Interviewer: A glutamine on one of the target's helices sits amid this site, hydrogen-bonding to both binder helices. The target is a DUF4142 domain-containing protein from Pseudomonadota, and the binder is a 65-residue minibinder.

Target: MTIKLTTAAAAIALLFSTGGALGNDKPTDPQIAHIAYTAGVLDVEAAKQAIATSKNKTVVEFAESMLRDHESVNKQALDLVKKLNVTPEDNDTSKSLSQAAEAKRQELAKLKGGEFDKAYIEHEVAYHKQVNGALETLLIPSAQNAELKSLLETGLKLFQGHQQHAEHVAAALK

Starting binder: SKERLKKLLKFLREQAELLMELMDELEKEIDSDDPSVAVKRSDVAQQIATTIIMIITTAASIRTL

Here is the predicted structure of the unmutated complex.
Amino acid sequence: MTIKLTTAAAAIALLFSTGGALGNDKPTDPQIAHIAYTAGVLDVEAAKQAIATSKNKTVVEFAESMLRDHESVNKQALDLVKKLNVTPEDNDTSKSLSQAAEAKRQELAKLKGGEFDKAYIEHEVAYHKQVNGALETLLIPSAQNAELKSLLETGLKLFQGHQQHAEHVAAALK
Amino acid sequence: SKERLKKLLKFLREQAELLMELMDELEKEIDSDDPSVAVKRSDVAQQIATTIIMIITTAASIRTL
């Protein structure tokens, strides 16, 4: 317990000393838009993988709701940035999310049946928990444009429902 | 702003706990000779990288309160 906390602190200190501060500045509205859109696209891709792989009706129905809901929110985000004449801007957070999602897709691609179902749903729980926390504590408070902030707030409520849904499916698979 | 600091600290603590869990995952596989461990290790390492970015960004938000 204490040793594990010391180990985590050492890992964080090493990254600060070797590469500088990644994500150290508050994100701008173009960056926030890019992060939110990227997170939604990556979950659509994960849902498509689950729909193609899983034979479990509960998992497939969950993945189908992820696909529909994130595609809808992604469309609203694109319409809003067009309305605002904002060009989404790539950034270290978006790149990191994309890299983590690619690695997760490759890991899941090696799994089948119940092992795939469990790993996919556990990923969806962790992914939504992390992204929802970032939305609530980092992105929404940093958003300057009121319409962007409002879209993010509405999205967060929907994605918190997704997190709860994923948690219920995870419990059902145990 | 007191409420905002509480939310930031809660998220920061959650990310630190996640980081520890991810390190535990890597530790389980240190002695493994199974070639499939490389794919899982890559997956866990990328999750660590994302979690560290969340930690750095959260700390920056606290610094600027």

That glutamine is Q130. What kind of evidence do we have?

Designer: Every structure and binding effect here comes from calculation, with nothing measured. Swaps are always in the binder, and each round is compared with the working design, the best so far.

Interviewer: What does I to G at position 52, in helix 2, do?

Designer: Predicted affinity hardly moves. Neither residue holds a steady target contact, so there is apparently little to lose. The working design stands.

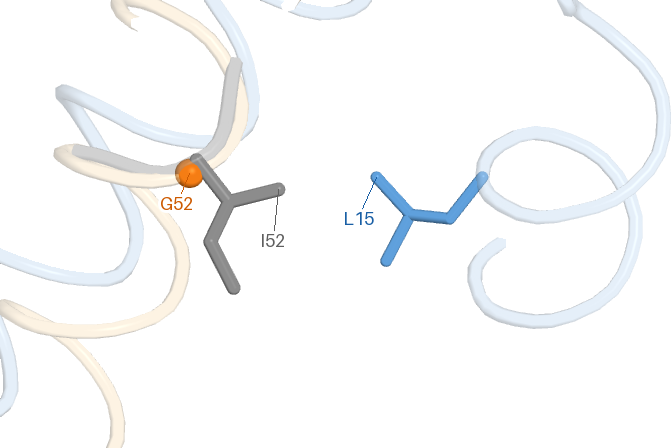
I to G at position 52 near target L15, with the old side chain gray, the new one orange and target residues blue. Only one of the repeated predictions is pictured each time, with dashes for its possible hydrogen bonds; the description keeps to bonds found in a majority of the models.

Interviewer: And R to K at position 4, with F to L at position 11?

Designer: That variant is predicted to bind far more weakly, and its pose is uncertain. In helix 1, R4 hydrogen-bonds to the target's T137 backbone and rests on P141, while F11 covers target G133 and A134. The replacements may not reproduce that fit, so both originals stay.

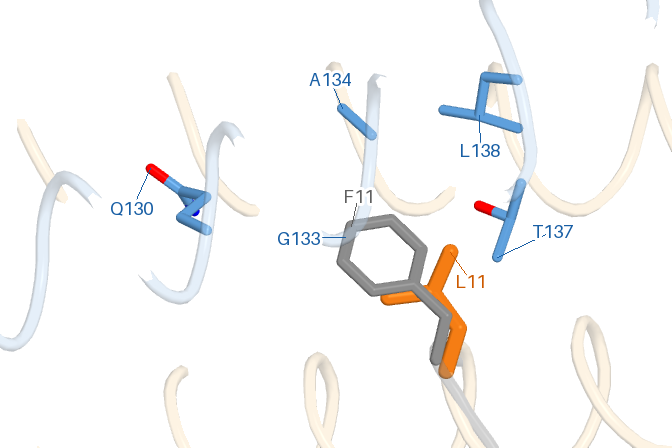
F to L at position 11, overlaid on the earlier pose, near target G133 and A134.

Interviewer: What about K to H at position 40?

Designer: No real change in affinity is expected. Histidine keeps lysine's contact with target E107 and adds a hydrogen bond, without evident benefit. K40 remains.

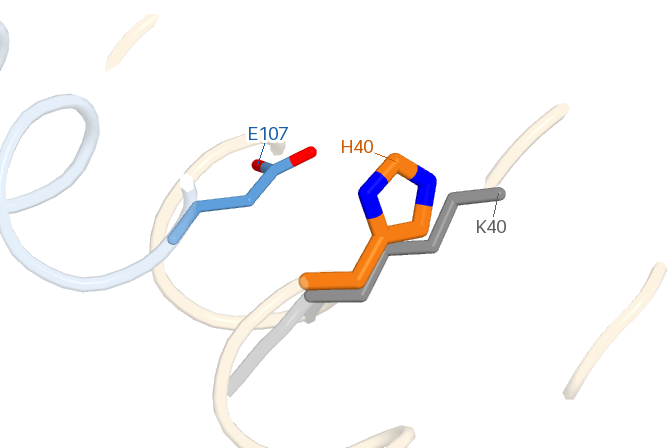
K to H at position 40 beside target E107, with the old binder overlaid on the new pose.

Interviewer: Next is F to Q at position 11, with I to T at position 56.

Designer: This is expected to reduce affinity sharply, with no reliable pose. Polar side chains replace the ring over target G133 and A134 and the isoleucine against target L22. Lost hydrophobic packing is a plausible cause, and neither swap is kept.

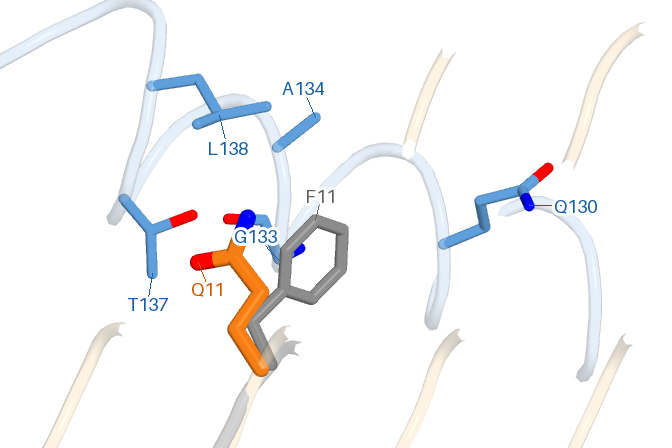
F to Q at position 11, overlaid on the earlier pose, near target G133 and A134.

Interviewer: How does D to A at position 43 fare?

Designer: It is expected to enhance affinity, and joins the working design. Aspartate forms a salt bridge with target K104, but also presses against acidic E107. Alanine gives up the bridge and still touches A103 and E107, perhaps relieving crowding or charge repulsion. Binder F11 and E14 also gain contacts with target Q130 and K129, respectively.

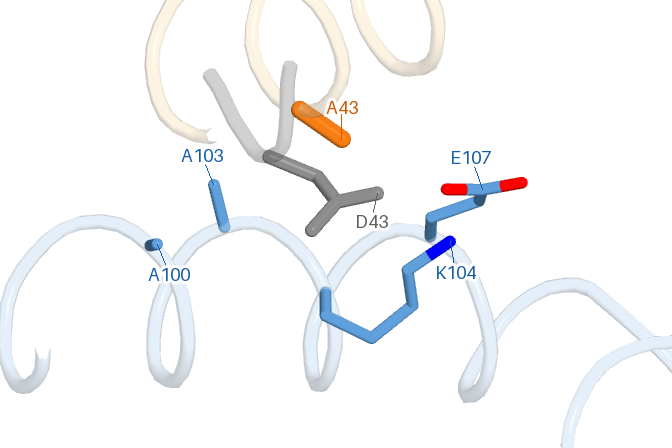
D to A at position 43 beside target A103, K104 and E107.

Interviewer: Then A to L at position 43, with Q to E at position 46?

Designer: Much weaker binding is predicted, so both are dropped. Leucine loses target E107, glutamate loses target A103, and binder V39 leaves E107 and K110. Added bulk or charge may push this end of helix 2 away.

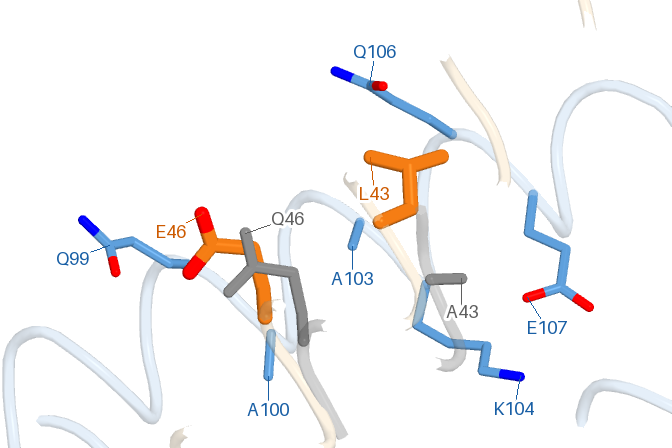
A to L at position 43 and Q to E at position 46, near target Q99, A103 and E107.

Interviewer: What of V to T at position 39 and Q to I at position 47?

Designer: The pair is expected to reduce affinity greatly and is set aside. Threonine keeps valine's contacts with target Q106, E107 and K110, adding a hydrogen bond to K110. Position 47 only grazes the target either way. Binder E14 loses target K129, but the contacts hardly explain so large a drop.

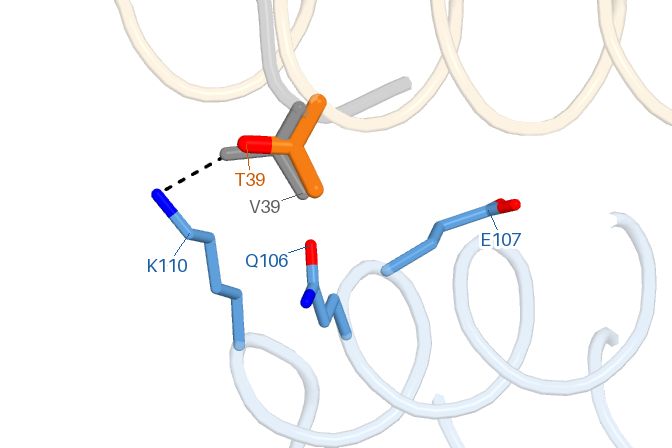
V to T at position 39 beside target Q106, E107 and K110.

Interviewer: And K to I at position 40?

Designer: The variant is predicted to bind more weakly, so lysine stays. Both touch target E107, but that acid probably prefers a charged or polar neighbor, like lysine or histidine.

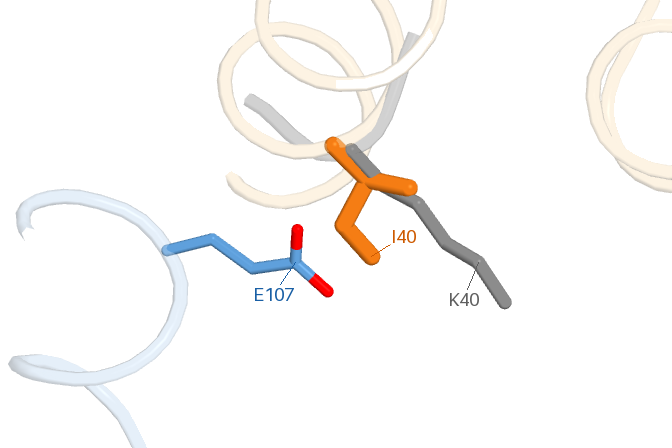
K to I at position 40 beside target E107.

Interviewer: What happens with I to L at position 56?

Designer: Expected affinity is about level. These similar hydrophobic side chains both lie against target L22, and the working design is unchanged.

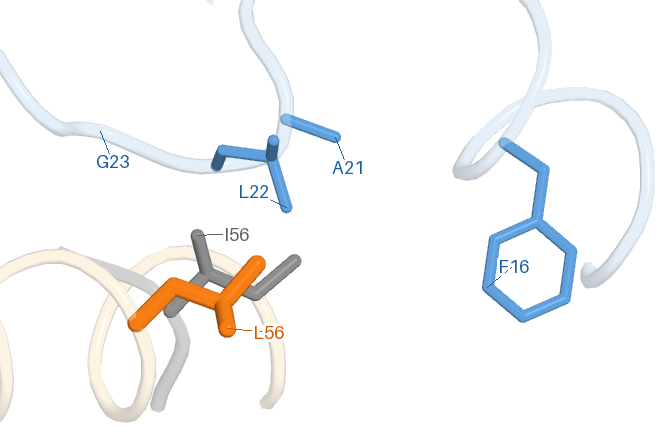
I to L at position 56 near target L22.

Interviewer: Now L to R at position 8, with F to A at position 11.

Designer: Predicted binding is far weaker and the pose is doubtful, so neither carries forward. Arginine puts charge where L8 meets target T137, and alanine removes the ring spanning target Q130, G133, A134 and L138. The ring seems important, though it never changes alone.

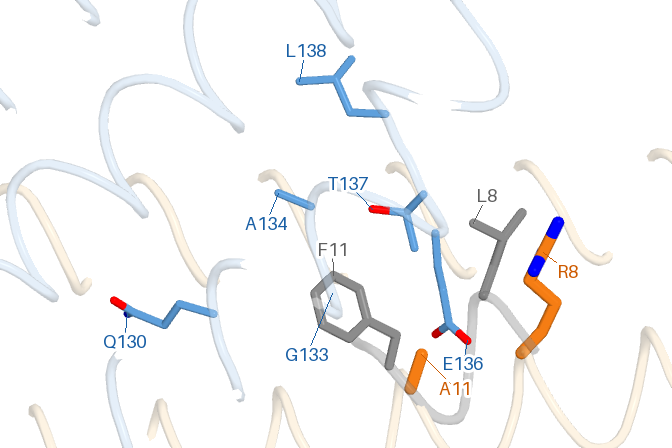
L to R at position 8 and F to A at position 11, near target G133, A134 and T137.

Interviewer: How about S to N at position 36, with M to F at position 54?

Designer: This one is predicted to bind more tightly and becomes the working design. In the binder's loop, N36 reaches target K110, which serine does not hold and binder V39 now releases. F54 keeps methionine's contacts with target Q130 and A134 and adds T93 and L138, plausibly filling that space better. Either swap could be responsible.

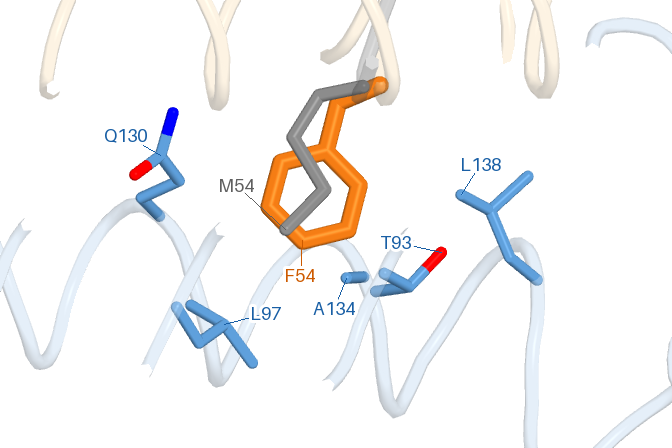
M to F at position 54 among target T93, L97, Q130, A134 and L138.

Interviewer: And I to V at position 30, with T to S at position 64?

Designer: Affinity is predicted to hold steady, and neither is adopted. Position 30 loses a backbone hydrogen bond to target K4, apparently a dispensable one. Position 64 has no lasting contact before or after.

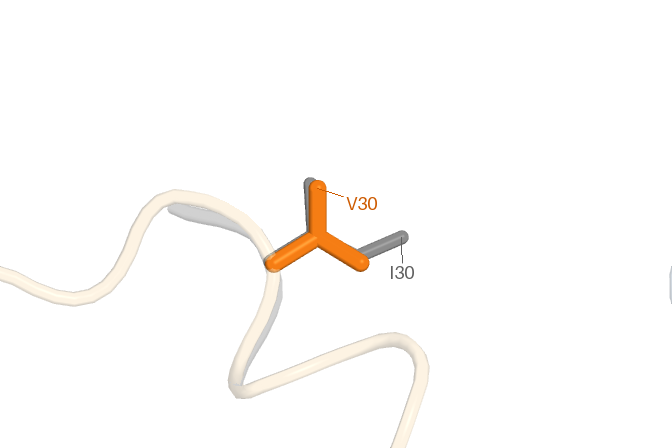
I to V at position 30, with the old binder overlaid on the new pose and no target residue close enough to draw.

Interviewer: What comes of I to Q at position 56 and T to L at position 57?

Designer: Together they are expected to enhance affinity, and both are kept. I56 by now only brushes target G23, whereas glutamine hydrogen-bonds to target T18. Leucine, like threonine, meets target L138 and may suit that hydrophobic partner better, although binder F54 loses its contact there.

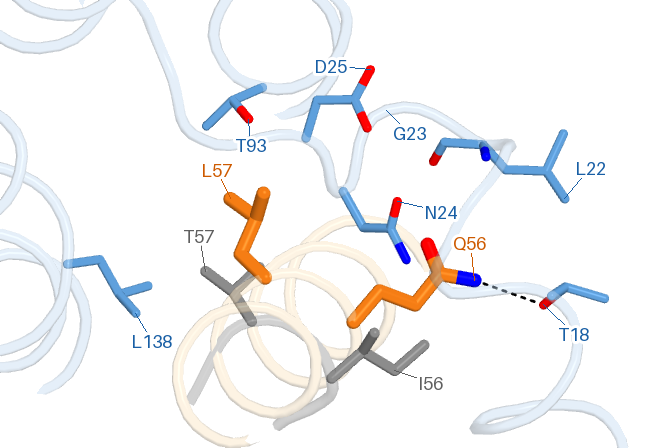
I to Q at position 56 and T to L at position 57, near target T18, G23 and L138.

Interviewer: Then L to I at position 57, with R to Y at position 63?

Designer: Predicted binding is essentially the same, so both are passed over. Isoleucine keeps target L138 and adds N24. Arginine skims N24, while tyrosine hydrogen-bonds to target D25. New contacts along this possibly flexible loop seem worth little.

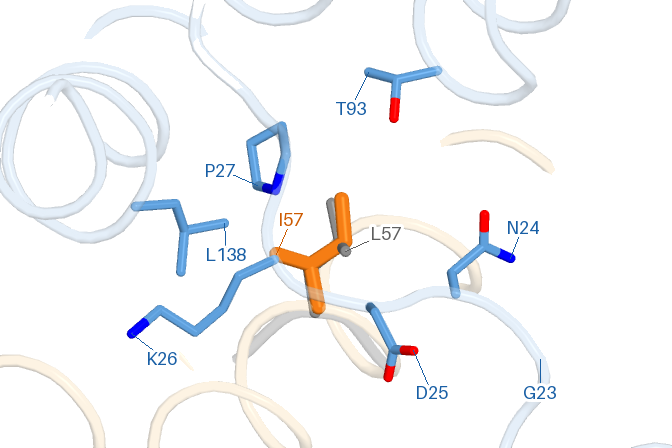
L to I at position 57 near target N24 and L138.

Interviewer: What about K to Y at position 7, with A to V at position 43?

Designer: They are expected to reduce affinity and are left out. Position 7 is marginal to the interface either way. Valine adds target K104 to alanine's contacts, but binder V39 trades target Q106 for K110, and binder Q46 loses target A103, which suggests crowding.

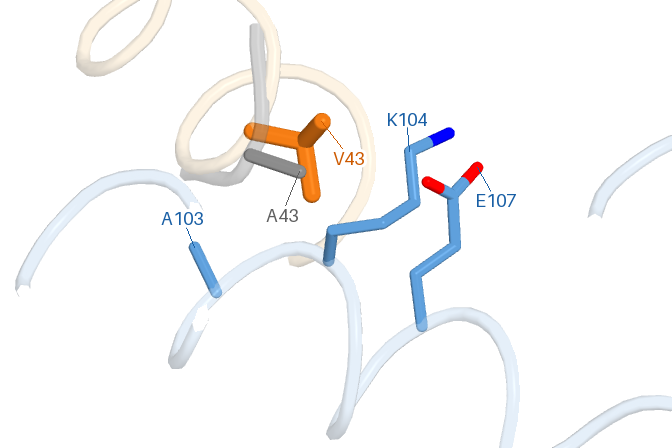
A to V at position 43 beside target A103, K104 and E107.

Interviewer: And A to I at position 43 alone?

Designer: It is predicted to bind much more weakly, so alanine stays. Isoleucine still touches target A103 and E107, yet binder N36 loses target K110, and binder V39 loses target Q106 and E107. The branched side chain probably wedges the helices apart.

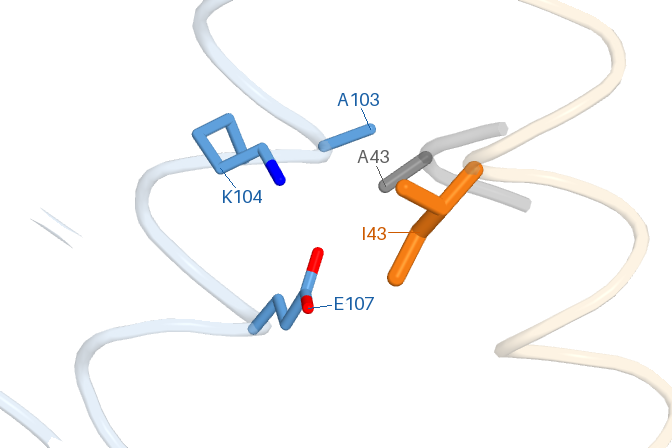
A to I at position 43 beside target A103, K104 and E107.

Interviewer: How do Q to I at position 56 and S to A at position 61 compare?

Designer: No clear shift in affinity is expected, and the working design holds. Isoleucine exchanges the hydrogen bond to target T18 for packing against target L15 and L22. Position 61 stays at the fringe of target L138, which binder F11 and L57 lose. This hints that the earlier gain does not depend on Q56.

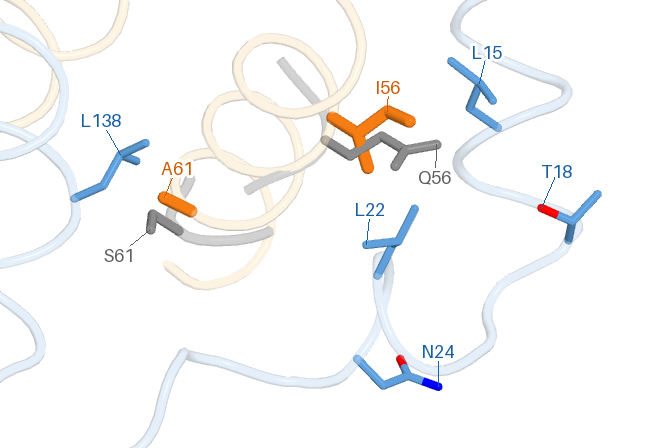
Q to I at position 56 and S to A at position 61, near target T18, L22 and L138.

Interviewer: And T to L at position 50, with I to L at position 52?

Designer: That pair is expected to reduce affinity steeply and is discarded. T50 hydrogen-bonds with target S96, while leucine, lacking a hydroxyl, lies against target L97, Y127 and Q130 instead. Position 52 loses its contact with target L15, and the pose shifts. Losing the S96 anchor is a likely cause, though it is not isolated.

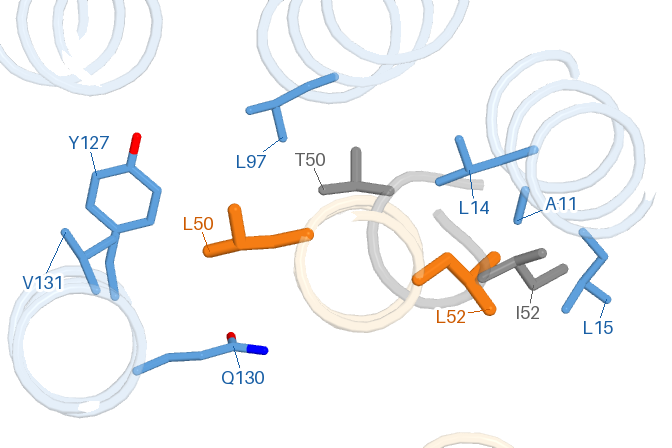
T to L at position 50 and I to L at position 52, near target L15, L97, Y127 and Q130.

Interviewer: Which design comes out best overall?

Designer: The one carrying A43, N36, F54, Q56 and L57. It is predicted to bind far more tightly than the start, with a confidently modelled interface.

Final binder: SKERLKKLLKFLREQAELLMELMDELEKEIDSDDPNVAVKRSAVAQQIATTIIFIQLTAASIRTL

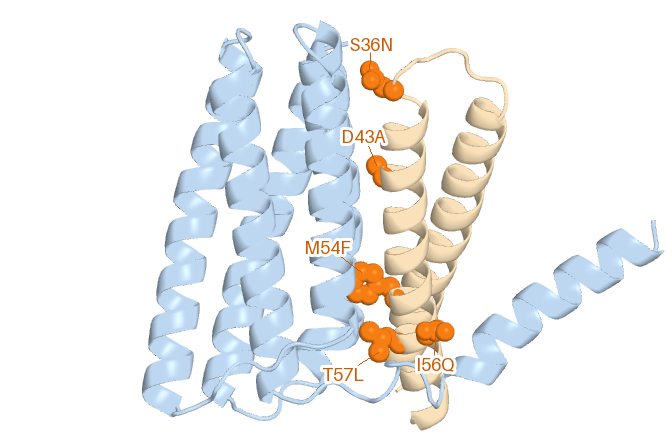
The final complex, with the target pale blue, the binder pale orange and the changed side chains as orange spheres.

Interviewer: So what does this target want from a binder?

Designer: On helix 1, the predictions favor an aromatic ring at position 11 over target G133 and A134, with R4 and L8 along target T137. Binder Q15 and T51 hydrogen-bond to target Q130 but go untested.

On helix 2, they favor small alanine at position 43 against target A103 and E107, a charged or polar residue at 40, and threonine at 50 for target S96. Phenylalanine at 54 and leucine or isoleucine at 57 suit the surface around target A134 and L138, and N36 reaches target K110, though all arrive in paired swaps. Position 56 accepts glutamine or a hydrophobic side chain.

The predictions argue against bulk at 43, most directly, and against removing the ring at 11 or the hydroxyl at 50. An extra hydrogen bond at the rim is not, by itself, a reason to expect tighter binding.